# A minibinder interface on an SdiA-regulated domain

The target was an SdiA-regulated domain-containing protein from Roseivirga, and the sequence used may represent a single domain of it.

Target sequence: MAIHPLTGEAYVLSAHKRALMVFGTDGKPKNLTELKRSLFPQPEGIAFAPNGDLFISNEVEGDGGTLLWFKLNNGN

The starting design was a 91-residue minibinder: SNEPKILPSNYEGGGASREMAVELARIIIESDPEAFGEDIERYFRLLEEARGDSEALIAIAERILAQASDEGDIALYKRFLRNLVEWLKSQ

Folding the sequences together gives this model.
């Protein structure tokens, strides 16, 4: 689980379903987004940089894994 | 936008779902193997069987909430699942 540094929302990673769940600061559910298997073969870790950029790690047997970097979208 | 959207970059709208309740309940069990012990696989099976049945899902979720500890992140996961159970009851 990672807490968004700007909004305080909780981002909960489901490796089993390949899904990302978001809960508000009041603990209420916000959404569930499915993660594409082609980009998230085995998601295992989630973290935020202080600026709100999101990182998701994937485990890959024998190859050390991958780290995906998603810049915070500030709108249009 | 300038970047491909493959994640929830839309924080507007959305809401609860039975899928969220099932996945969060699984995460609680996986995070608390000492509390669940030999019950782990049985709960996973019950959750899958109850996925389309809100009353069954409420019953199983409440049992999981009662059995899980409040250690570390589990307390926060339980708060989220309680909110999902309340949502299920309101449907």
């Amino acid at each position: 689980m990672a807490i968004h540094p700007l909004t305080g929302e909780a981002y909960v990673l489901s490796a089993h379903k390949r899904a990302l769940m978001v809960f508000g600061t009041d603990g209420k559910p916000k959404n569930l987004t499915e993660l594409k298997r082609s980009l998230f073969p085995q998601p295992e870790g989630i973290a935020f940089a202080p600026n709100g950029d999101l990182f998701i790690s994937n485990e890959v047997e024998g190859d050390g894994g991958t780290l995906l970097w998603f810049k915070l979208n500030n709108g249009n | 936008s300038n970047e491909p959207k493959i994640l929830p970059s839309n924080y507007e709208g959305g809401g609860a779902s039975r899928e969220m309740a099932v996945e969060l309940a699984r995460i609680i069990i996986e995070s608390d193997p000492e509390a669940f012990g030999e019950d782990i696989e049985r709960y996973f099976r019950l959750l899958e069987e109850a996925r389309g049945d809100s009353e069954a899902l409420i019953a199983i979720a409440e049992r999981i909430l009662a059995q899980a500890s409040d250690e570390g992140d589990i307390a926060l996961y339980k708060r989220f699942l309680r909110n999902l159970v309340e949502w299920l009851k309101s449907q």

The site consisted of strands exposing the nonpolar target residues Val12, Met21, Phe23 and Leu32, bordered by loops carrying Met1, His16, Lys17 and the stretch from Asp26 to Pro29. The binder met this surface with helix 1, helix 4 and its N-terminal loop. All structures and effects on binding were computed, not measured, and reflect how a structure prediction model judged the interface. A script chose the mutations, and each variant was made from and compared with the current lead, initially the starting design.

## The polar edges of the helices

The first variant combined E23A and R26D in helix 1. Glu23 had hydrogen-bonded to target Ser14 and packed against Lys17 and Met21, while Arg26 had hydrogen-bonded to target His16. The bottom line was a large improvement in predicted binding, and this variant became the current lead. Ala23 gave up the hydrogen bond but kept the packing, and Asp26 kept the bond to His16 while also reaching Lys17. Binder Leu24 gained contact with target Met21, and binder Glu48 formed a salt bridge with target Lys17. A smaller, uncharged residue at 23 may have let the helix settle closer, although neither mutation was tested alone.

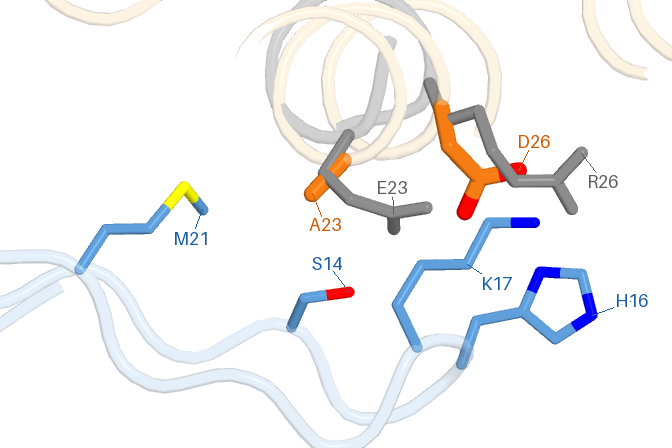
E23A and R26D beside target Ser14, His16, Lys17 and Met21, with old side chains in gray, new ones in orange and target residues in blue. In every panel, a dashed line is a polar contact in that particular model; the discussion ignores those that don't recur across predictions.

The next variant carried N2Q, R79N and N83Q. Asn2 had no steady partner, whereas Arg79 and Asn83 in helix 4 hydrogen-bonded to the backbone of target Asp26 and Gly27, respectively. Incorporating these mutations was predicted to reduce affinity sharply, and they were discarded. The model could not place the binder with confidence. Bonds to a backbone depend on reach, so shortening one side chain and lengthening the other may have spoiled both.

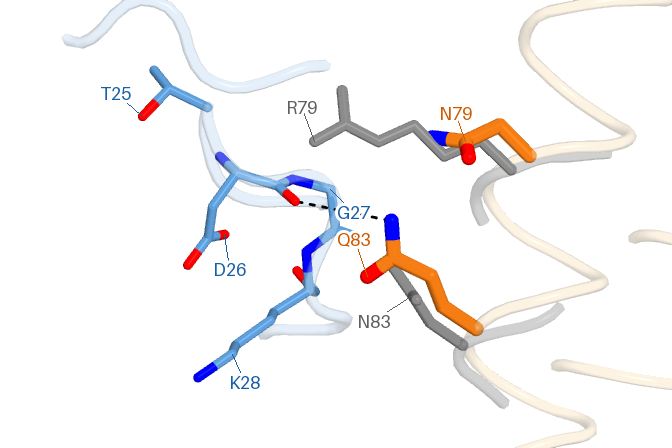
R79N and N83Q beside target Thr25, Asp26, Gly27 and Lys28.

E19F was then paired with A23E. Glu19 had only grazed target Leu32, and Ala23 lay against target Lys17 and Met21. Should the pair be adopted, the model indicated, the target would be held far more weakly, so the lead stood. Phe19 packed on Leu32, but the restored Glu23 did not recover its bond to Ser14. The contact between binder Leu24 and target Met21 disappeared, as did the salt bridge from binder Glu48. This reversal of the earlier gains suggested that glutamate at 23 was the obstacle.

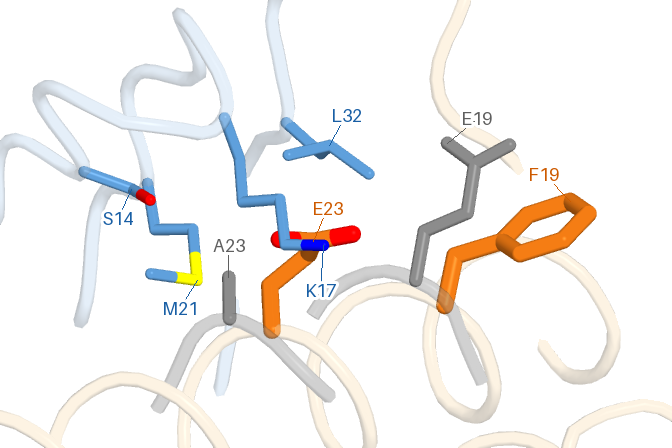
E19F and A23E with target Ser14, Lys17, Met21 and Leu32.

## Helix 1 and the N-terminal loop

P4A and L24R replaced a loop proline resting on target Phe70 and a helix 1 leucine packed against target Met21 and Phe23. On the model's reading, they probably impaired binding severely, and neither was kept. No reliable pose emerged. Arginine would bring a charge into a nonpolar patch, a plausible cause, though losing the proline may also have loosened the loop.

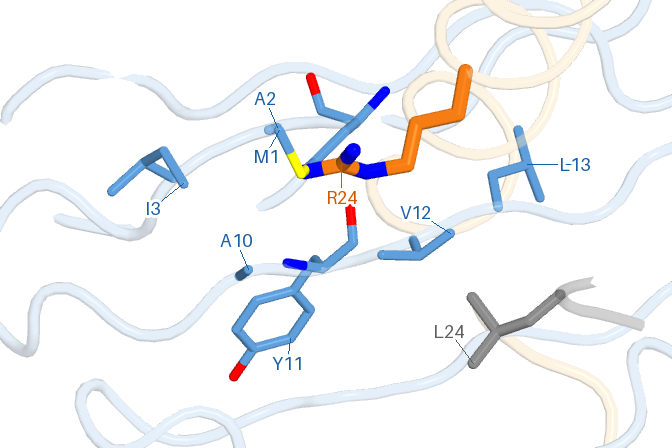
L24R, laid onto the earlier design's pose, with target Met1, Ala10, Val12 and Leu13.

I27F and E30D altered residues further along helix 1, where Ile27 packed on target Ser14 and Glu30 brushed target His16. The upshot was much poorer predicted binding, which left the lead unchanged. The binder's position became uncertain. A phenyl ring may have been too bulky against the strand, and aspartate generally favors helices less than glutamate does.

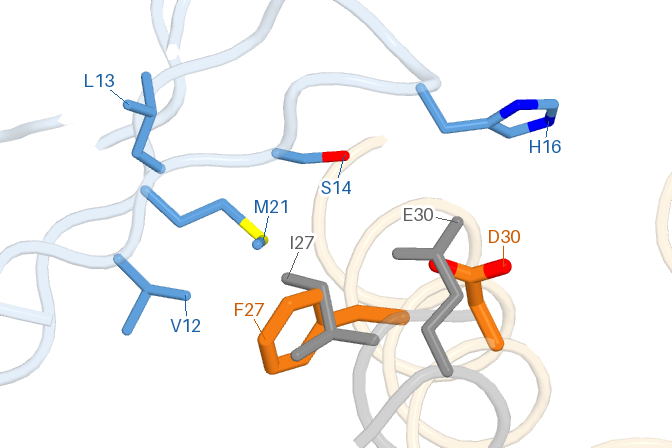
I27F and E30D near target Val12, Ser14, His16 and Met21.

Another variant combined L7I, S9P and N83L. Leu7 lightly touched target Asn31 and Thr33, while Ser9 and Asn83 hydrogen-bonded to the backbone of target Leu32 and Gly27, respectively. Introducing the set was expected to lower affinity greatly, and it was dropped. The complex had no well-defined arrangement. Neither proline nor leucine has a side chain that can donate a hydrogen bond, so two polar anchors may have been lost together.

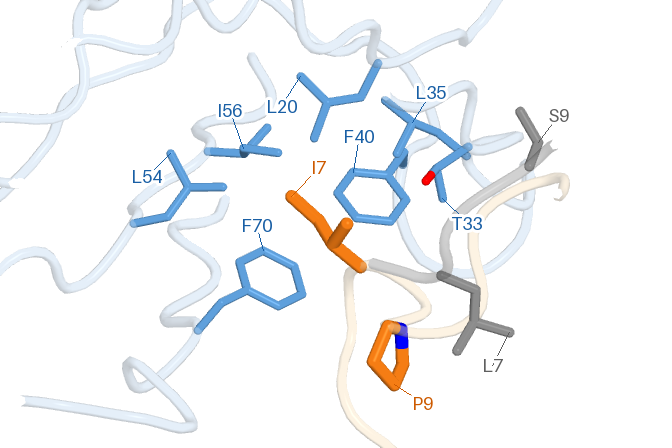
L7I and S9P, laid onto the earlier design's pose, near target Leu20, Thr33, Leu35 and Phe70.

E3L, M20L and I27N came next. Glu3 skimmed target Trp69 and Lys71, Met20 lay across target Met21, Pro29 and Leu32, and Ile27 met target Ser14. Were they adopted, the predicted hold on the target would be much weaker, so the lead was retained. The model found no convincing placement. Branched leucine may not have fitted where flexible methionine did, and asparagine removed nonpolar bulk from 27, but these effects could not be separated.

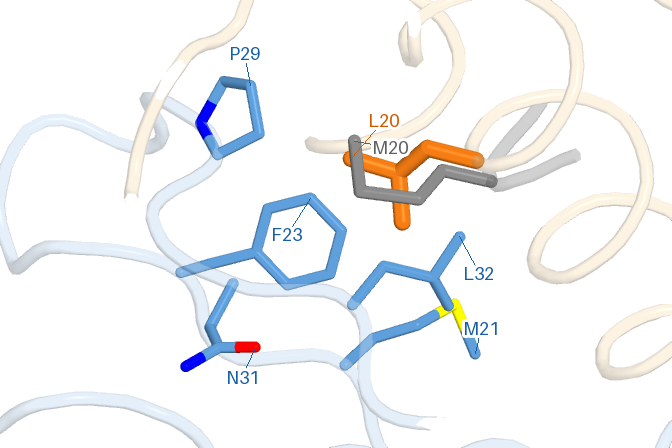
M20L among target Met21, Phe23, Pro29, Asn31 and Leu32.

K5V, L7D and D26N changed Lys5, which barely reached target Asn73, Leu7, at the edge of target Asn31 and Thr33, and Asp26, which engaged target His16 and Lys17. The calculations indicated that they probably weakened binding a great deal, and they were set aside. Docking was again unresolved. The variant added a negative charge to the loop and removed one beside Lys17, but the contacts did not reveal which mutation mattered.

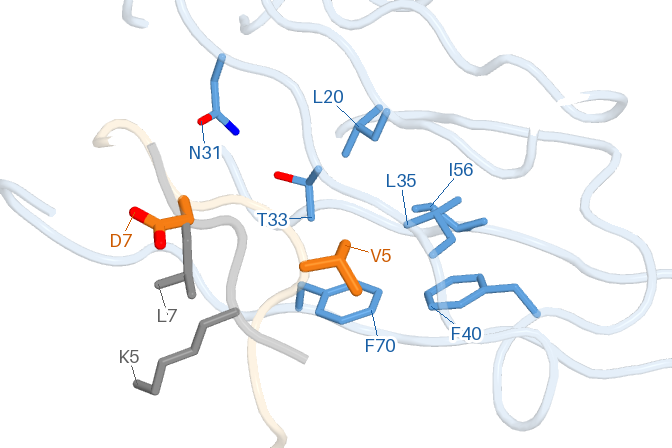
K5V and L7D near target Leu20, Asn31, Thr33 and Phe70.

E3L was also tried with A16L and I27V. Glu3 had marginal contact with target Trp69 and Lys71, Ala16 had little more with target Leu32, and Ile27 rested on target Ser14. The net result was far poorer predicted binding, and the lead stayed in place. Leu3 remained peripheral, Leu16 packed on target Pro29, and Val27 touched both Val12 and Ser14 of the target. However, binder Ala23 lost target Lys17, and binder Arg79 lost its bond to target Asp26. The new packing may have come at the cost of seating the helices less well.

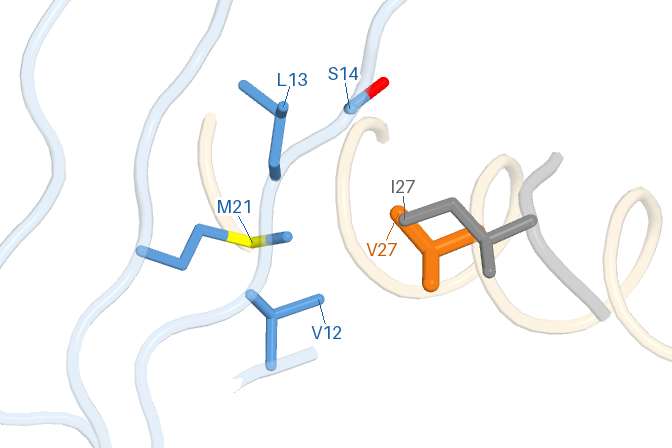
I27V with target Val12, Leu13, Ser14 and Met21.

## Helix 4 and the surface around target Phe23

D73W and R79I both lay in helix 4, where Asp73 packed on target Met1 and Arg79 bonded to the backbone of target Asp26. Incorporating them was predicted to cut affinity substantially, and neither was carried forward. No dependable complex was obtained. Tryptophan may have crowded Met1, while isoleucine may have removed the hydrogen bond without offering useful packing in exchange.

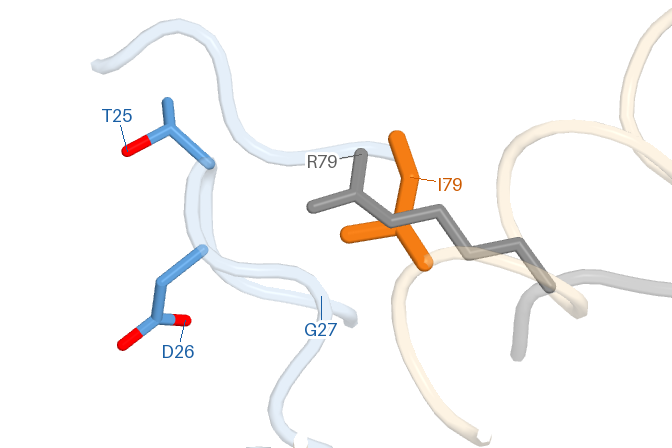
R79I beside target Thr25, Asp26 and Gly27.

L24E and L84A changed two leucines that shared target Phe23, with Leu24 also touching target Met21 and Leu84 target Pro29. Should both be made, the target was expected to be held far more loosely, so the lead was kept. The binder had no settled orientation. Charging one side chain and truncating the other likely stripped Phe23 of much of its nonpolar cover.

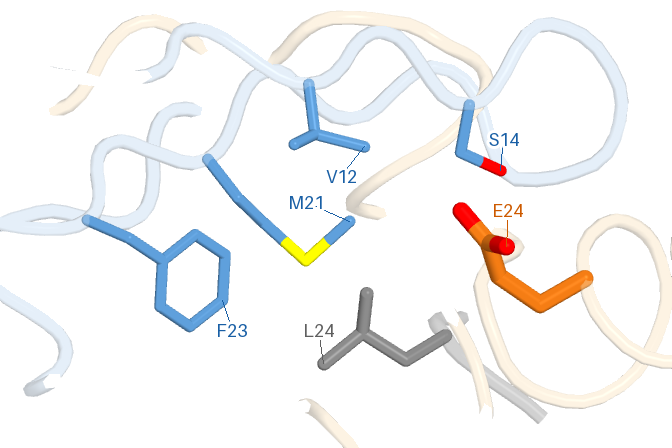
L24E, laid onto the earlier design's pose, with target Val12, Ser14, Met21 and Phe23.

E3Q accompanied F80L. Glu3 sat at the fringe of target Trp69 and Lys71, whereas Phe80 spanned target Ala10, Val12, Phe23 and Gly27. According to the model, the pair probably harmed binding considerably, and it was rejected. Gln3 had no steady partner, and Leu80 kept Phe23 and Gly27 but no longer reached Ala10 or Val12. The binder shifted, parting its Ala23 from target Lys17 and its Arg79 from target Asp26. The broad aromatic ring seemed to fill a space that leucine could not.

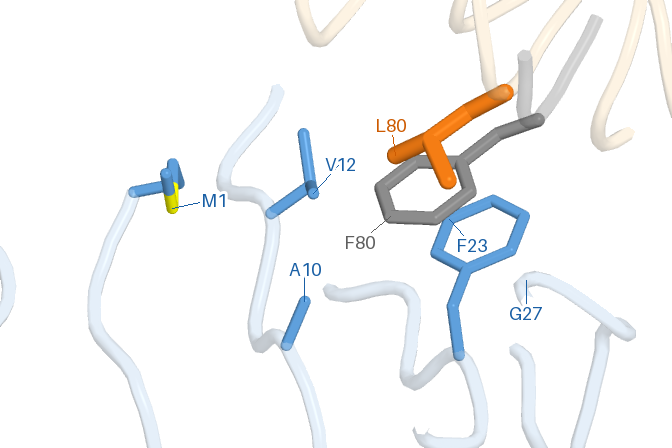
F80L against target Met1, Ala10, Val12, Phe23 and Gly27.

## The flanks and center of the site

I6F, E19F and D26R were introduced together. Ile6 packed on target Leu20, Glu19 grazed target Leu32, and Asp26 hydrogen-bonded to target His16 and touched Lys17. The overall verdict was improved predicted binding, and this variant became the current lead. Phe6 packed on target Asn31 and Leu72, Phe19 covered target Lys17, Ala19 and Leu32, and Arg26 lay against His16 without a hydrogen bond. Binder Tyr11 and Val22 gained target Leu32 and Lys17, respectively, and binder Arg51 no longer sat close to the like charge of Lys17.

The added aromatic packing was a plausible cause, though no mutation was isolated. Since Phe19 and Arg26 both appeared in this improved design, the comparisons also pointed toward Ala23 as the useful part of the first variant and toward A23E as the liability when E19F was first tried.

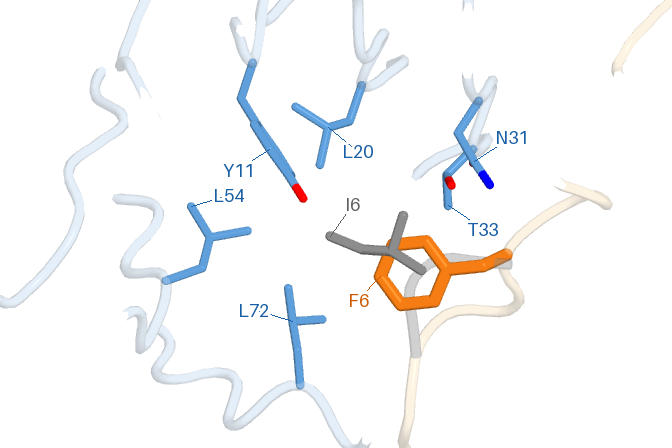
I6F with target Tyr11, Leu20, Asn31, Thr33 and Leu72.

L24N and Y77R were made on this new lead, in which Leu24 packed on target Met21 and Phe23, and Tyr77 on target Met1 and Val12. Including them was computed to reduce affinity steeply, and they were not retained. The prediction gave no trustworthy pose. Both put strongly polar groups against nonpolar residues, and the result agreed with those for arginine and glutamate at 24.

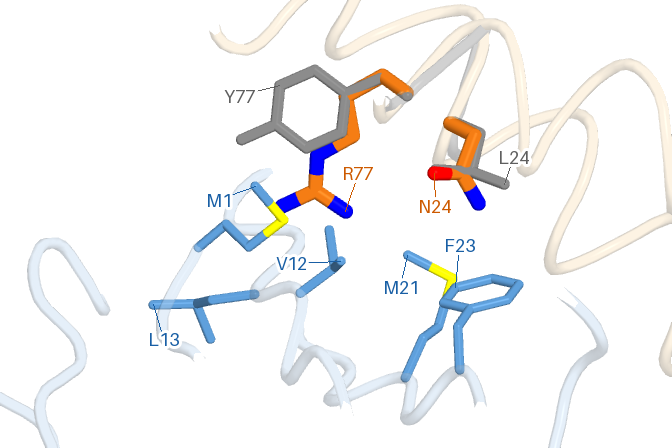
L24N and Y77R, laid onto the earlier design's pose, with target Met1, Val12, Met21 and Phe23.

M20E, L65A and Y77F involved three helices. Met20 contacted target Met21, Pro29 and Leu32, Leu65 in helix 3 had no steady target contact, and Tyr77 met target Met1 and Val12. If they were adopted, the modelled grip on the target would be far weaker, so the lead remained. The binding mode was left undetermined. Burying a carboxylate at 20 was the likeliest cause, although L65A could have disturbed the binder's own packing, and the conservative Y77F could not be judged separately.

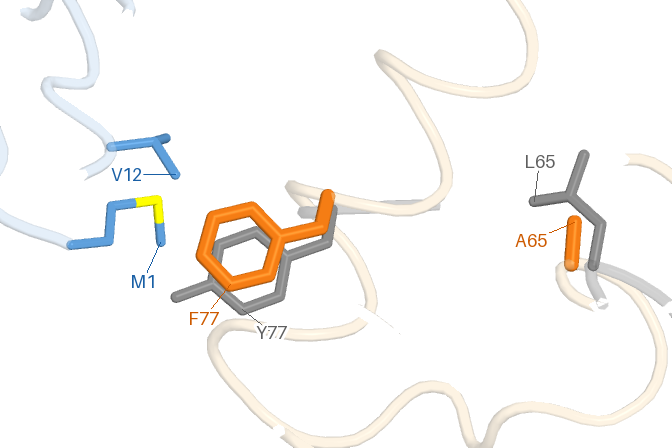
Y77F and L65A, laid onto the earlier design's pose, with target Met1 and Val12.

## Contacts with the target's loops

A further variant joined P8S, R26H and N83D. Pro8 brushed target Asn31, Arg26 packed on target His16, and Asn83 bonded to the backbone of target Gly27. In the calculations these probably impaired binding heavily, and all were abandoned. The model did not settle on a pose. Aspartate lacks the amide donor of asparagine and would repel a backbone carbonyl, which may explain part of the loss.

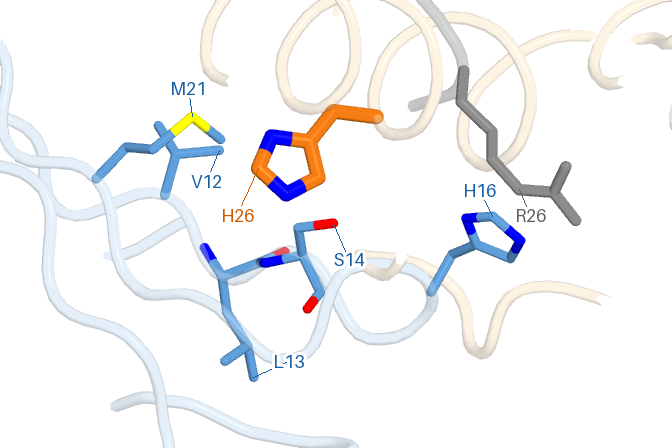
R26H, laid onto the earlier design's pose, near target Val12, Ser14, His16 and Met21.

F6E and S9K were combined with M20E. Phe6 packed on target Asn31 and Leu72, Ser9 lightly touched target Lys30 and Asn31, and Met20 covered target Met21, Pro29 and Leu32. The outcome was much poorer predicted binding, and the lead was unchanged. No placement was credible. Two nonpolar contacts had become acidic and a lysine had been introduced near Lys30, any of which could have opposed association.

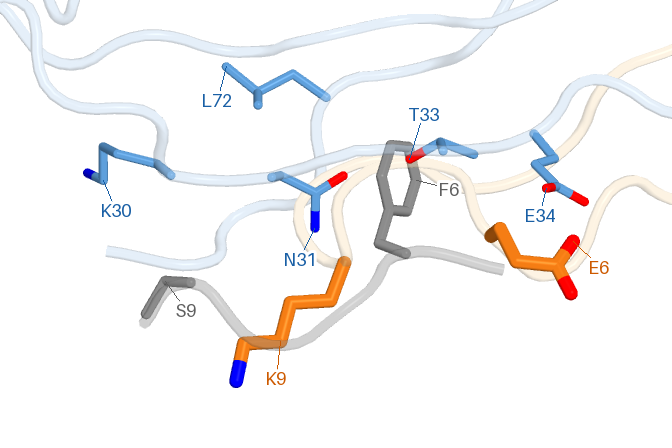
F6E and S9K near target Lys30, Asn31, Thr33 and Leu72.

E3N, R79F and L84V were tested together. Glu3 now had no steady partner, Arg79 hydrogen-bonded to the backbone of target Thr25 and Asp26, and Leu84 packed on target Phe23 and Pro29. Incorporating them was predicted to boost affinity, and the variant became the current lead. Asn3 stayed out of contact, Phe79 packed on target Asp26 and Gly27, and Val84 only skimmed Phe23. Binder Phe80 gained target Met1, and binder Asn83 added packing on target Gly27 and Lys28. A flat ring may have suited this glycine-containing loop better than asparagine or isoleucine had, and the smaller valine may have let helix 4 approach, but credit could not be divided.

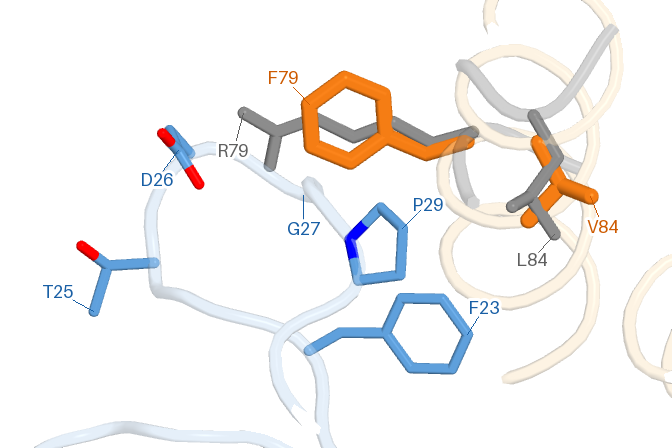
R79F and L84V with target Phe23, Thr25, Asp26, Gly27 and Pro29.

## The assembled interface

That variant was the best design overall, with a confidently modelled interface and predicted binding far better than at the start. It carried E3N, I6F, E19F, E23A, R79F and L84V, position 26 having returned to arginine.

Final sequence: SNNPKFLPSNYEGGGASRFMAVALARIIIESDPEAFGEDIERYFRLLEEARGDSEALIAIAERILAQASDEGDIALYKFFLRNVVEWLKSQ

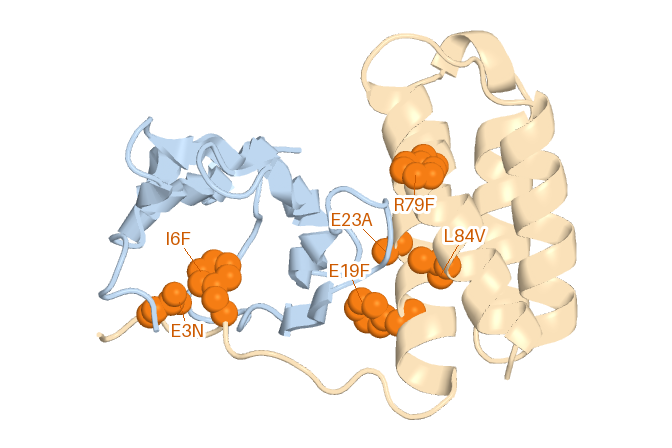
The whole final complex, with the target in pale blue, the binder in pale orange and side chains that differ from the start as orange spheres.

## What the target wants from a binder

The predictions favored a continuous nonpolar face over target Val12, Met21, Phe23, Pro29 and Leu32. Binder Met20, Leu24 and Phe80 formed its center, supported by Tyr77 near target Met1 and by Ile27 on target Ser14. Position 23 appeared to need a small, uncharged side chain such as alanine, even at the price of a hydrogen bond.

Around this center, the favored designs placed phenylalanine at binder positions 6, 19 and 79 and kept Asn83 bonded to the backbone of target Gly27. In the final model, binder Leu7 and Ser9 also tied the N-terminal loop to target Thr33 and Leu32 through hydrogen bonds. Position 26 accepted arginine or aspartate beside target His16, position 84 accepted leucine or valine, and position 3 contributed little direct contact.

The predictions disfavored variants with charged or polar residues at binder positions 20 and 24, glutamate at 23, a smaller side chain at 80, or replacements for Ile27 or Asn83. Because every mutation was tested alongside others, these preferences remain inferences from computed combinations.